Editing a minibinder against an Acinetobacter fimbrial adhesion protein

The target is a fimbrial-type adhesion domain-containing protein from Acinetobacter, possibly just one domain of it. The site consists mostly of beta strands and their neighboring loops, and the binder is a 71-residue miniprotein with four strands and two helices.

Target sequence: MKNITQYLVYGISLIYLTIVHVSYAQAPITPRFDIDSVNINLMGNVTEYTCGVSSSNLQKEIKLGTVLVKQLSTVGNQSTPVPIRFEMTNCPPSGTLTMSFNGVNDPVNADFLAISNVSNKAENVAIEIRDQDKKRLALGKKSQPFIADSSGKALAIFYANYITTQSSAKAGIANATATFSIEYQ

Starting binder: SMKIVALDAEVENKDGETVPGRIDIAKNDDEIKAWLVFDDKGKKQKIKLSEKQLKKILKALPKEAAKILGI

Predicted structure:
């Protein structure tokens, strides 16, 4: 009689230990956050977006063409804008992007890109960069936003033209260099 | 010098429904920003994280994401 009761107690204890251990098995808890009255659970997956122009487009050469000096005789006169196309890949899908341009500021108007200081350089001219709406984009200012598609591709179109900075432009070499930066908004 | 990562997420909306979303984290030089991105009833939602919310996310940042961001 005592031996049967002792085996039942051990059997019950083993069943409870098994049930209790199974009840302890829970899925890992991921971090939770409250943002704007919504609850967020991180899933642990990480995706990197390199978001940039293709390697073949890392250095662009833009031909602004030839303009008549009389077309640039008065301060603020502009040559015909030439499009600058930037094709981006590996951006966040539906992501909002801006671009900015940097370089040597024109000494008369800091919004403009100065032409290179070389022998026989043009005088009284600089390079104006324009946003997609053809409004001036000052050096160091971010553009109007543009959107990457669902595949992470984006196209940004800017313009460049000569602009007269002082009375009567003088013909000459009018090359310049700028860098660009992309920013996720 | 822009670095961008996304952390996959689930978002519980006001109706108690769980929908897929992500947290996009961008580092541009020394500045870090983050956004919650999800679709709620067919409408794309993008909510910029406050500085306090960003600090909370960065404390829980996976090692892979921290490596990519250089932090």
């Amino acid at each position: 009689m005592k031996n049967i009761t002792q085996y039942l107690v051990y059997g019950i204890s083993l069943i409870y230990l098994t049930i209790v251990h199974v009840s302890y098995a829970q899925a890992p808890i991921t971090p939770r956050f409250d943002i704007d009255s919504v609850n967020i659970n991180l899933m642990g997956n990480v995706t990197e977006y390199t978001c940039g122009v293709s390697s073949s487009n890392l250095q662009k050469e833009i031909k602004l063409g030839t303009v008549l000096v009389k077309q640039l005789s008065t301060v603020g006169n502009q040559s015909t804008p030439v499009p600058i196309r930037f094709e981006m890949t590996n951006c966040p899908p539906s992501g909002t992007l801006t671009m900015s341009f940097n370089g040597v500021n024109d000494p008369v108007n800091a919004d403009f890109l100065a032409i290179s200081n070389v022998s026989n350089k043009a005088e009284n001219v600089a390079i104006e960069i324009r946003d997609q709406d053809k409004k001036r984009l000052a050096l160091g200012k971010k553009s109007q936003p543009f959107i990457a598609d669902s595949s992470g591709k984006a196209l940004a179109i800017f313009y460049a033209n000569y602009i007269t900075t002082q009375s009567s432009a003088k013909a000459g070499i009018a090359n310049a260099t700028a860098t660009f930066s992309i920013e996720y908004q | 010098s822009m670095k961008i990562v996304a952390l996959d997420a689930e978002v519980e909306n006001k109706d108690g429904e769980t929908v897929p979303g992500r947290i996009d984290i961008a580092k541009n030089d020394d500045e870090i920003k983050a956004w919650l991105v999800f679709d709620d009833k067919g409408k794309k939602q993008k909510i910029k994280l406050s500085e306090k919310q960003l600090k909370k996310i960065l404390k829980a940042l996976p090692k892979e994401a921290a490596k990519i961001l250089g932090i």

At the start, the binder's first strand pairs backbone to backbone with the target between N39 and Y49. Its second and third strands lie against target Y184, and its helices reach target F33, I35 and V46. From here on, residues belong to the binder unless marked as the target's.

Each step edits the baseline, the best design so far. The structures and binding effects may be plausible, but all are computed and none is measured.

1. Let's talk about A6->S + A9->V. The pair leaves predicted binding about the same. Both positions are in the first strand. Serine keeps alanine's backbone hydrogen bonding with target T47 and its contact with target Y49. Valine rests against target I40 and L42, which A9 only grazes, but I23 loses target L42, so the extra packing may just be a trade. The baseline stays.

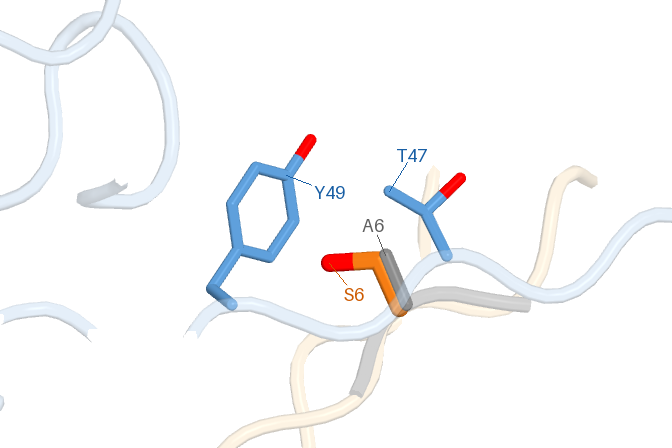
A6->S beside target T47 and Y49, with the old side chain in gray, the new one in orange and target residues in blue. The close-ups each come from a single predicted structure, whose polar contacts are dashed; some don't hold up in repeat predictions, and the text doesn't count them.

2. Scoring of L36->V + A65->L places its predicted binding below the baseline. In the third strand, L36 spans target I35 and I40, while the shorter valine reaches only I40. In the second helix, leucine meets target V46 just as alanine does, and nearby P62 loses that contact. Thinner hydrophobic coverage is a plausible cause, though either edit could be responsible. Neither is kept.

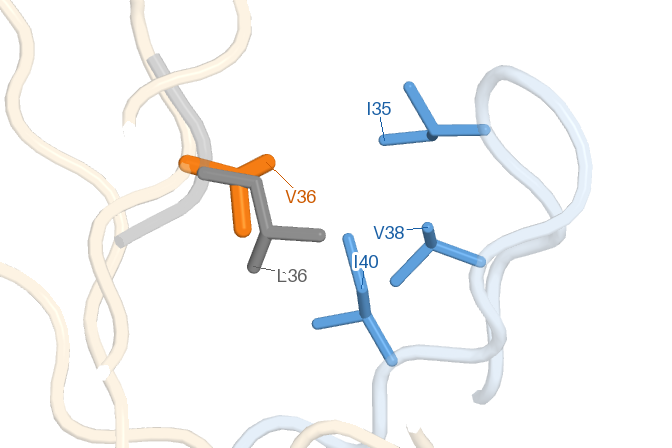
L36->V with target I35, V38 and I40.

3. With A9->N + Q53->Y, the modelled complex seems more loosely bound. N9 brings a polar amide against hydrophobic target I40, probably a poor match. In the first helix, Q53 rests on target I35, but tyrosine meets target I40 instead. The binder shifts, and I23, I47 and K56 lose their contacts with target L42, D36 and F33, respectively. The baseline is unchanged.

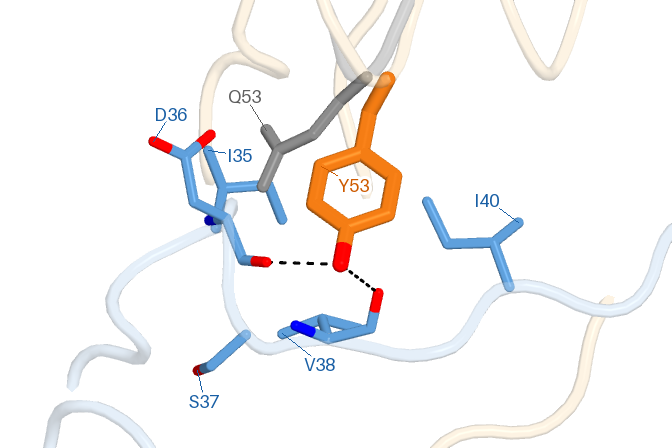
Q53->Y near target I35, D36, S37, V38 and I40, with the old binder laid onto the new pose.

4. Next comes A6->G + N28->Q, which is predicted to help binding. Glycine gives up alanine's contact with target Y49 but keeps the backbone pairing with target T47, and R22 now lies against Y49. In the second strand, Q28 only brushes target I182 and E183, much as N28 brushes E183. Removing a methyl group may let the neighbors settle, but the contacts don't clearly explain the gain. This becomes the baseline.

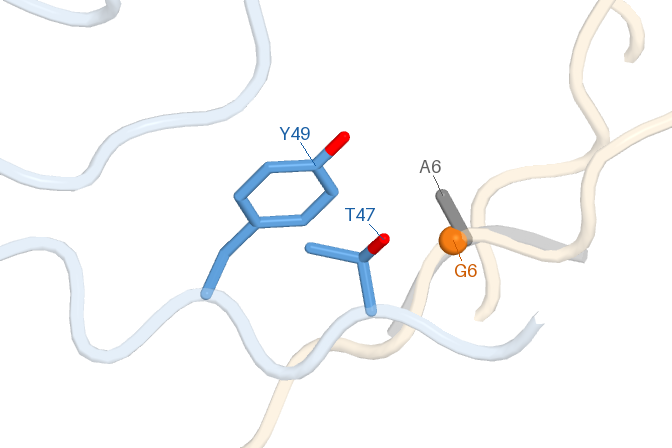
A6->G beside target T47 and Y49.

5. Scoring puts L36->I + V37->Y level with the baseline in predicted binding. Isoleucine covers target I35 and I40 as leucine does. Next door, tyrosine hydrogen bonds to target Y184, which valine hardly reaches. Other hydrogen bonds appear, but R22 loses target Y49 and K44 loses target S94, so gains and losses may cancel. Neither edit is carried forward.

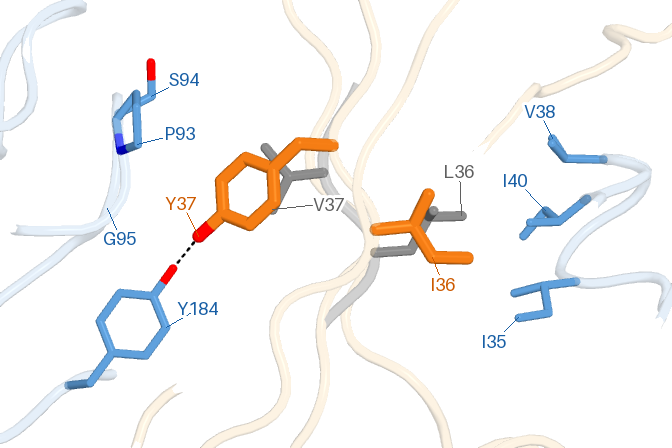
L36->I + V37->Y with target I35, V38, I40, P93, S94, G95 and Y184.

6. With I4->M + Q28->K, the complex seems just as tightly bound in the prediction. In the first strand, methionine preserves isoleucine's contacts with target Y49, P92 and Y184 and adds target C51, suggesting that a flexible hydrophobic chain fits here. K28 forms a salt bridge with target E183, while M2 loses target I182. The new charge pair brings no net gain, and the baseline stays.

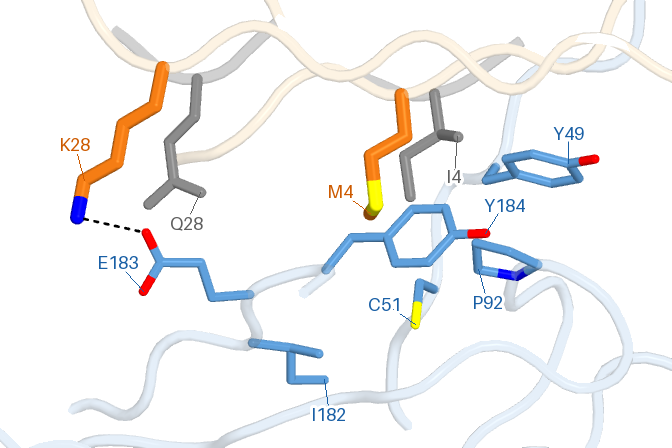
I4->M + Q28->K among target Y49, C51, P92, I182, E183 and Y184.

7. Let's turn to I4->R + L7->S, which is predicted to hurt binding badly. Arginine keeps the backbone pairing with target Y49 and hydrogen bonds to the backbone of target Y184, but loses target P92 and brings charge into a largely nonpolar spot. Serine is too small to replace leucine against target L42 and V46. M2 also lets go of target I182, E183 and Y184. Losing two hydrophobic anchors probably explains the drop, and the pair is discarded.

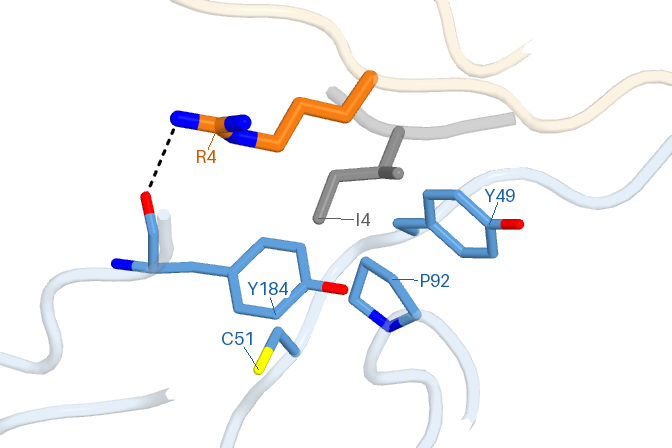
I4->R with target Y49, C51, P92 and Y184.

8. Scoring of Q53->D + I57->F predicts binding level with the baseline. Both sit in the first helix. The shorter aspartate mostly withdraws from target I35, while phenylalanine keeps isoleucine's contact with target F33 and adds target L42. I23 loses L42, and the salt bridge from E12 to target R32 disappears. The larger ring may offset these losses, but the baseline holds.

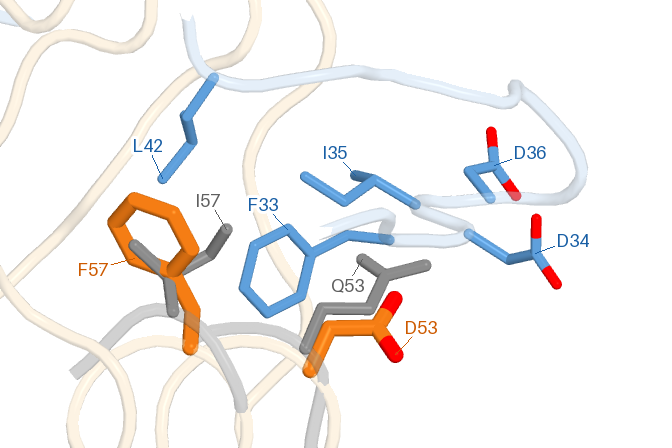
Q53->D + I57->F near target F33, D34, I35, D36 and L42.

9. With W35->I + L36->I, the modelled complex seems more tightly bound. Both third-strand positions keep their partners: target Y184 and Q185 for position 35, and target I35 and I40 for position 36. Around them, I23 gains target I40, while Q28 and K33 hydrogen bond to the backbones of target I182 and Y184, respectively. Beta-branched residues suit strands, and removing the bulky tryptophan may let this sheet sit closer, though neither edit is tested alone. Both join the baseline.

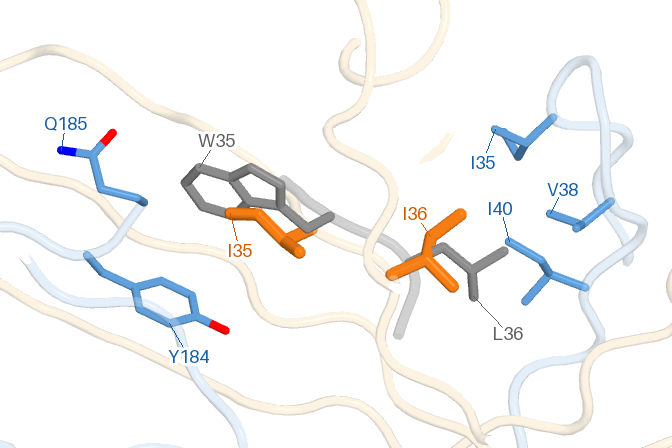
W35->I + L36->I with target I35, V38, I40, Y184 and Q185.

10. Let's look at K56->E + I57->L, which makes little difference to predicted binding. Glutamate largely gives up lysine's contact with target F33, while leucine stays against that ring as isoleucine does. I47 also loses target V38. The contact from position 56 appears dispensable, perhaps because its neighbor still covers F33. The baseline is unchanged.

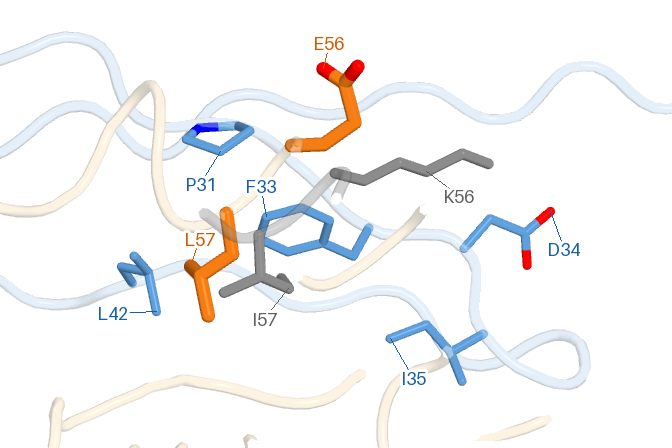
K56->E + I57->L near target P31, F33, D34, I35 and L42.

11. Scoring leaves I35->V + I57->L level with the baseline in predicted binding. Valine, one carbon shorter, holds target Y184 but no longer reaches target Q185. This time L57 leaves target F33 and only grazes target L42, and F38 loses target V38. The contacts don't show why these losses cost so little, though both edits preserve hydrophobic character. Neither is kept.

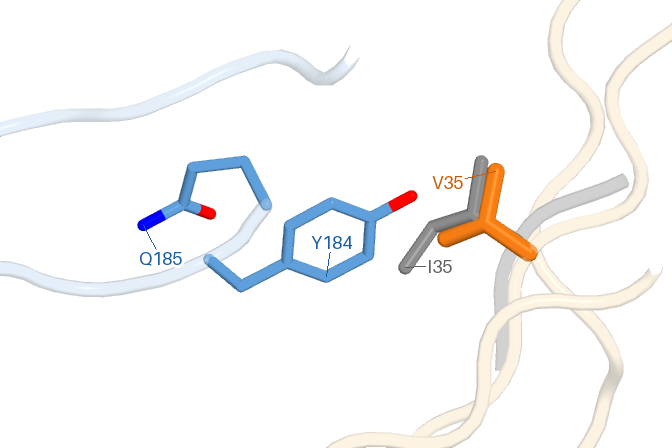
The binder's I35->V beside target Y184 and Q185.

12. With I4->F + D24->L, the predicted complex seems far more loosely bound. F4 retains all of isoleucine's partners and adds target C51, as methionine does in step 6, but its rigid ring may crowd the spot. In the second strand, D24 touches target P92 and hydrogen bonds to target Y184; leucine keeps only P92. R22 also loses its bond to the backbone of target P93. Crowding, lost polar contacts or both could be the cause. The baseline stays.

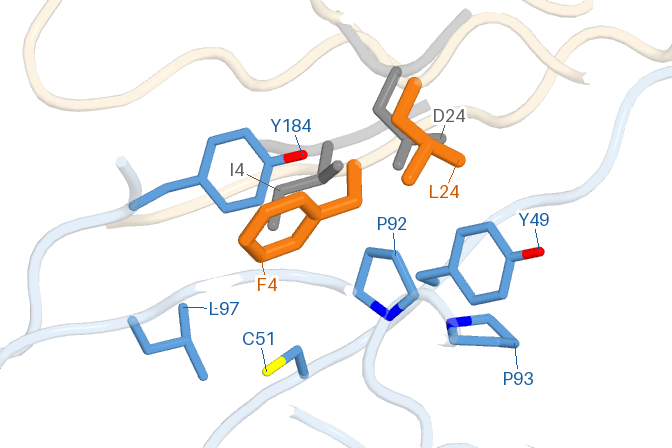
I4->F + D24->L among target Y49, C51, P92, P93, L97 and Y184.

13. Now consider A26->L + K33->E, which is predicted to hurt binding severely. In the second strand, leucine adds bulk against target Y184 without finding a new partner. In the third, K33 has a salt bridge with target E183 and a hydrogen bond to the backbone of target Y184, whereas glutamate makes no lasting contact. Q28 loses target I182 and E183 too. Charge repulsion is a reasonable suspect, as is crowding at position 26. The pair is dropped.

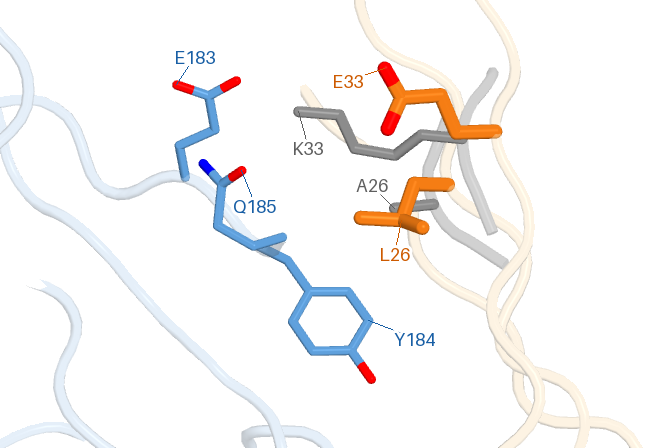
A26->L + K33->E with target E183, Y184 and Q185.

14. Scoring of E10->F + Q53->L puts predicted binding below the baseline. F10 keeps glutamate's backbone pairing with target N41 and its contact with target M43, and L53 rests on target I35 as glutamine does. The added hydrophobicity thus finds no new partners. The bridge from E12 to target R32 breaks, but that also happens in step 8 without a net cost, so the contacts leave the decline unexplained. The baseline holds.

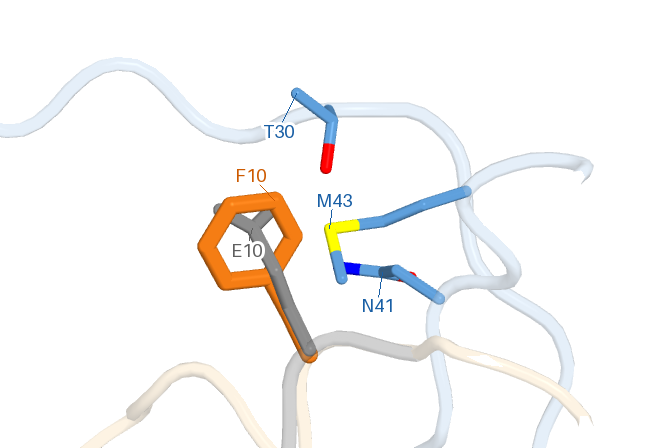
E10->F near target T30, N41 and M43.

15. With M2->K + D8->E, the complex seems more tightly bound in the model. Near the start of the first strand, lysine keeps target I182 and trades methionine's other packing for hydrogen bonds to the backbones of target T50 and C51. E8 retains the backbone pairing with target M43 and N45, loses aspartate's extra hydrogen bond to N45, and reaches far enough to lie against M43. Q28 also settles onto target Y184. Either edit may help secure the strand, and together they become the baseline.

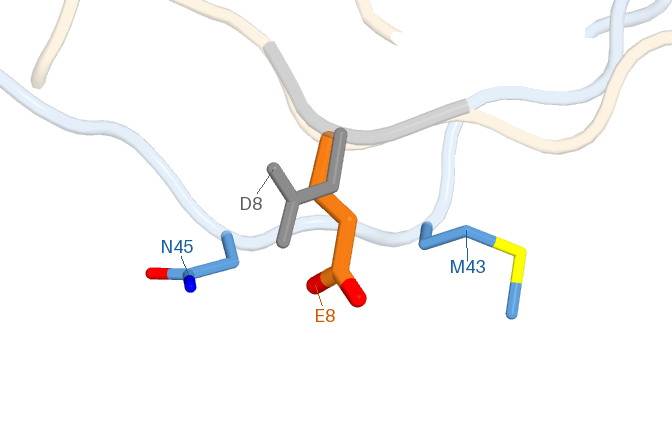
D8->E beside target M43 and N45.

16. Let's talk about F38->Y + A60->Q. The pair is predicted to weaken binding greatly. In the third strand, F38 rests on target V38, but tyrosine instead meets target S94 and hydrogen bonds to target Y184. In the first helix, glutamine loses alanine's fit against target P31 and F33. The binder shifts, V11 leaves target V38, and K2 loses its hydrogen bonds. Both positions may need their nonpolar fit, and neither edit is kept.

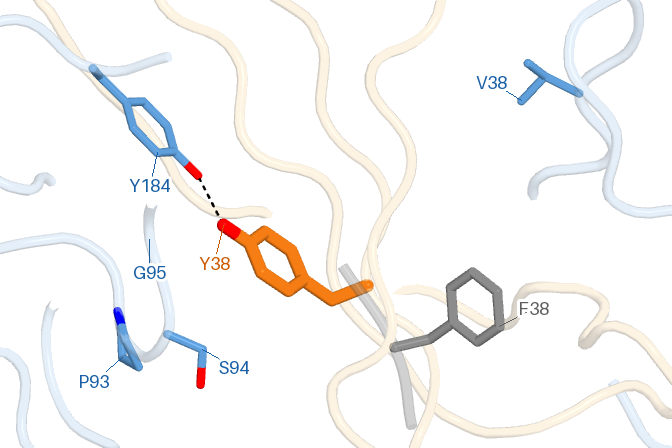
F38->Y with target V38, P93, S94, G95 and Y184.

17. Scoring places F38->L + K44->Q far below the baseline in predicted binding. Leucine also abandons target V38 for target S94. In the fourth strand, Q44 gives up lysine's contact with S94 and only skims target T96. The binder moves again, separating V11 from target V38 and E12 from target R32. Two different replacements accompanying similar shifts suggest that F38 helps set the pose, although each comes with a second edit. The baseline stays.

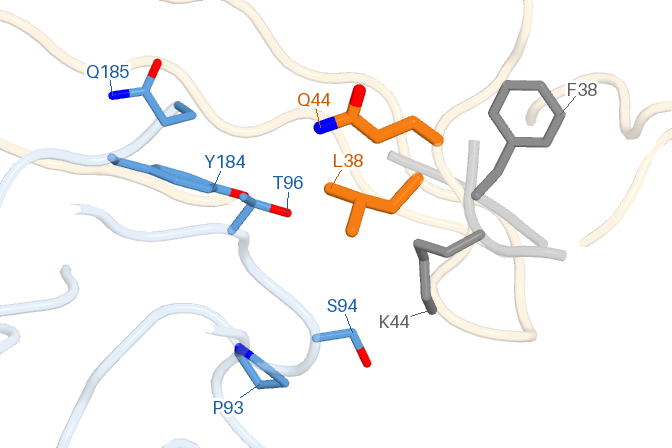
F38->L + K44->Q near target P93, S94, T96, Y184 and Q185, with the old binder laid onto the new pose.

18. With G6->P + Q28->M, the complex is predicted to be far more loosely bound, and the binder cannot be placed reliably. In the baseline, G6 pairs with the backbone of target T47, and Q28 touches target E183 and hydrogen bonds to the backbone of target Y184. Proline has no backbone NH and tends to distort strands, while methionine lacks glutamine's amide. Broken strand pairing is a likely explanation, but there are no dependable new contacts to check. The pair is discarded.

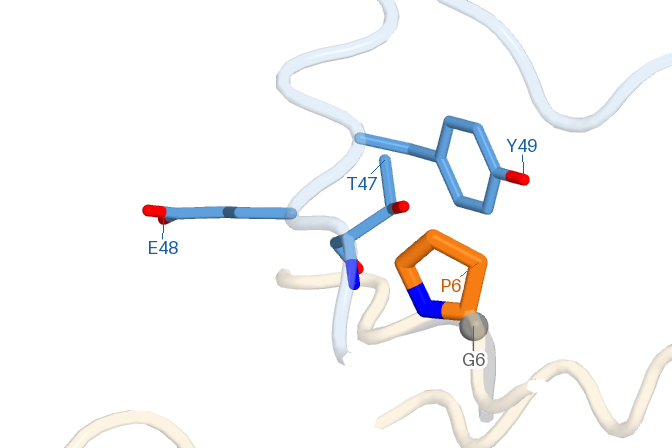
G6->P near target T47, E48 and Y49, with the variant laid onto the earlier design's pose.

The best design is the one from step 15, carrying M2->K + A6->G + D8->E + N28->Q + W35->I + L36->I. Its predicted binding is far better than the starting binder's, and its interface is modelled with confidence.

Final binder: SKKIVGLEAEVENKDGETVPGRIDIAKQDDEIKAIIVFDDKGKKQKIKLSEKQLKKILKALPKEAAKILGI

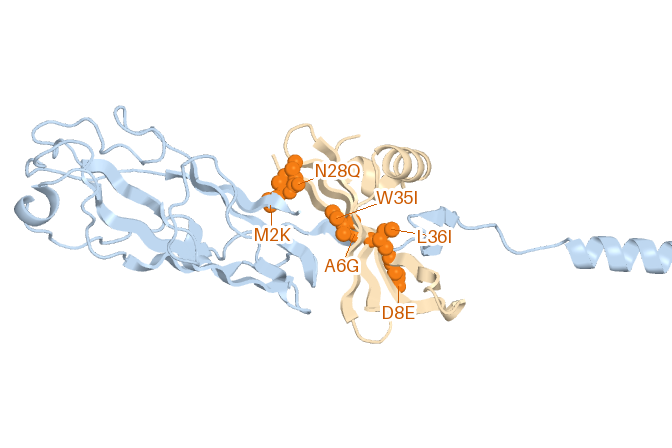
The whole final complex, with the target in pale blue, the binder in pale orange and side chains that differ from the start as orange spheres.

So what does this target want? Because the edits come in pairs, lessons about single positions remain inferences. The predictions favor an unbroken first strand, with positions 4, 6, 8, 10 and 12 pairing along the target backbone from Y49 to N39. Position 6 suits a small residue, with glycine in the best design and proline the one to avoid. The strand's side chains should include isoleucine or methionine at 4 and leucine at 7, with K2 and E8 as a favored pair.

Around target E183 and Y184, the predictions favor a hydrogen-bonding aspartate at 24, a small alanine at 26, glutamine or lysine at 28, a positive lysine at 33, and isoleucine or valine at 35. Toward target P31 through I40, they favor a hydrophobe long enough at 36 to span target I35 and I40, phenylalanine at 38 and alanine at 60, while 57 accepts several hydrophobes. The changes to be wary of are charge or rigid bulk at 4, a small polar residue at 7, acid facing target E183, and large side chains at 53.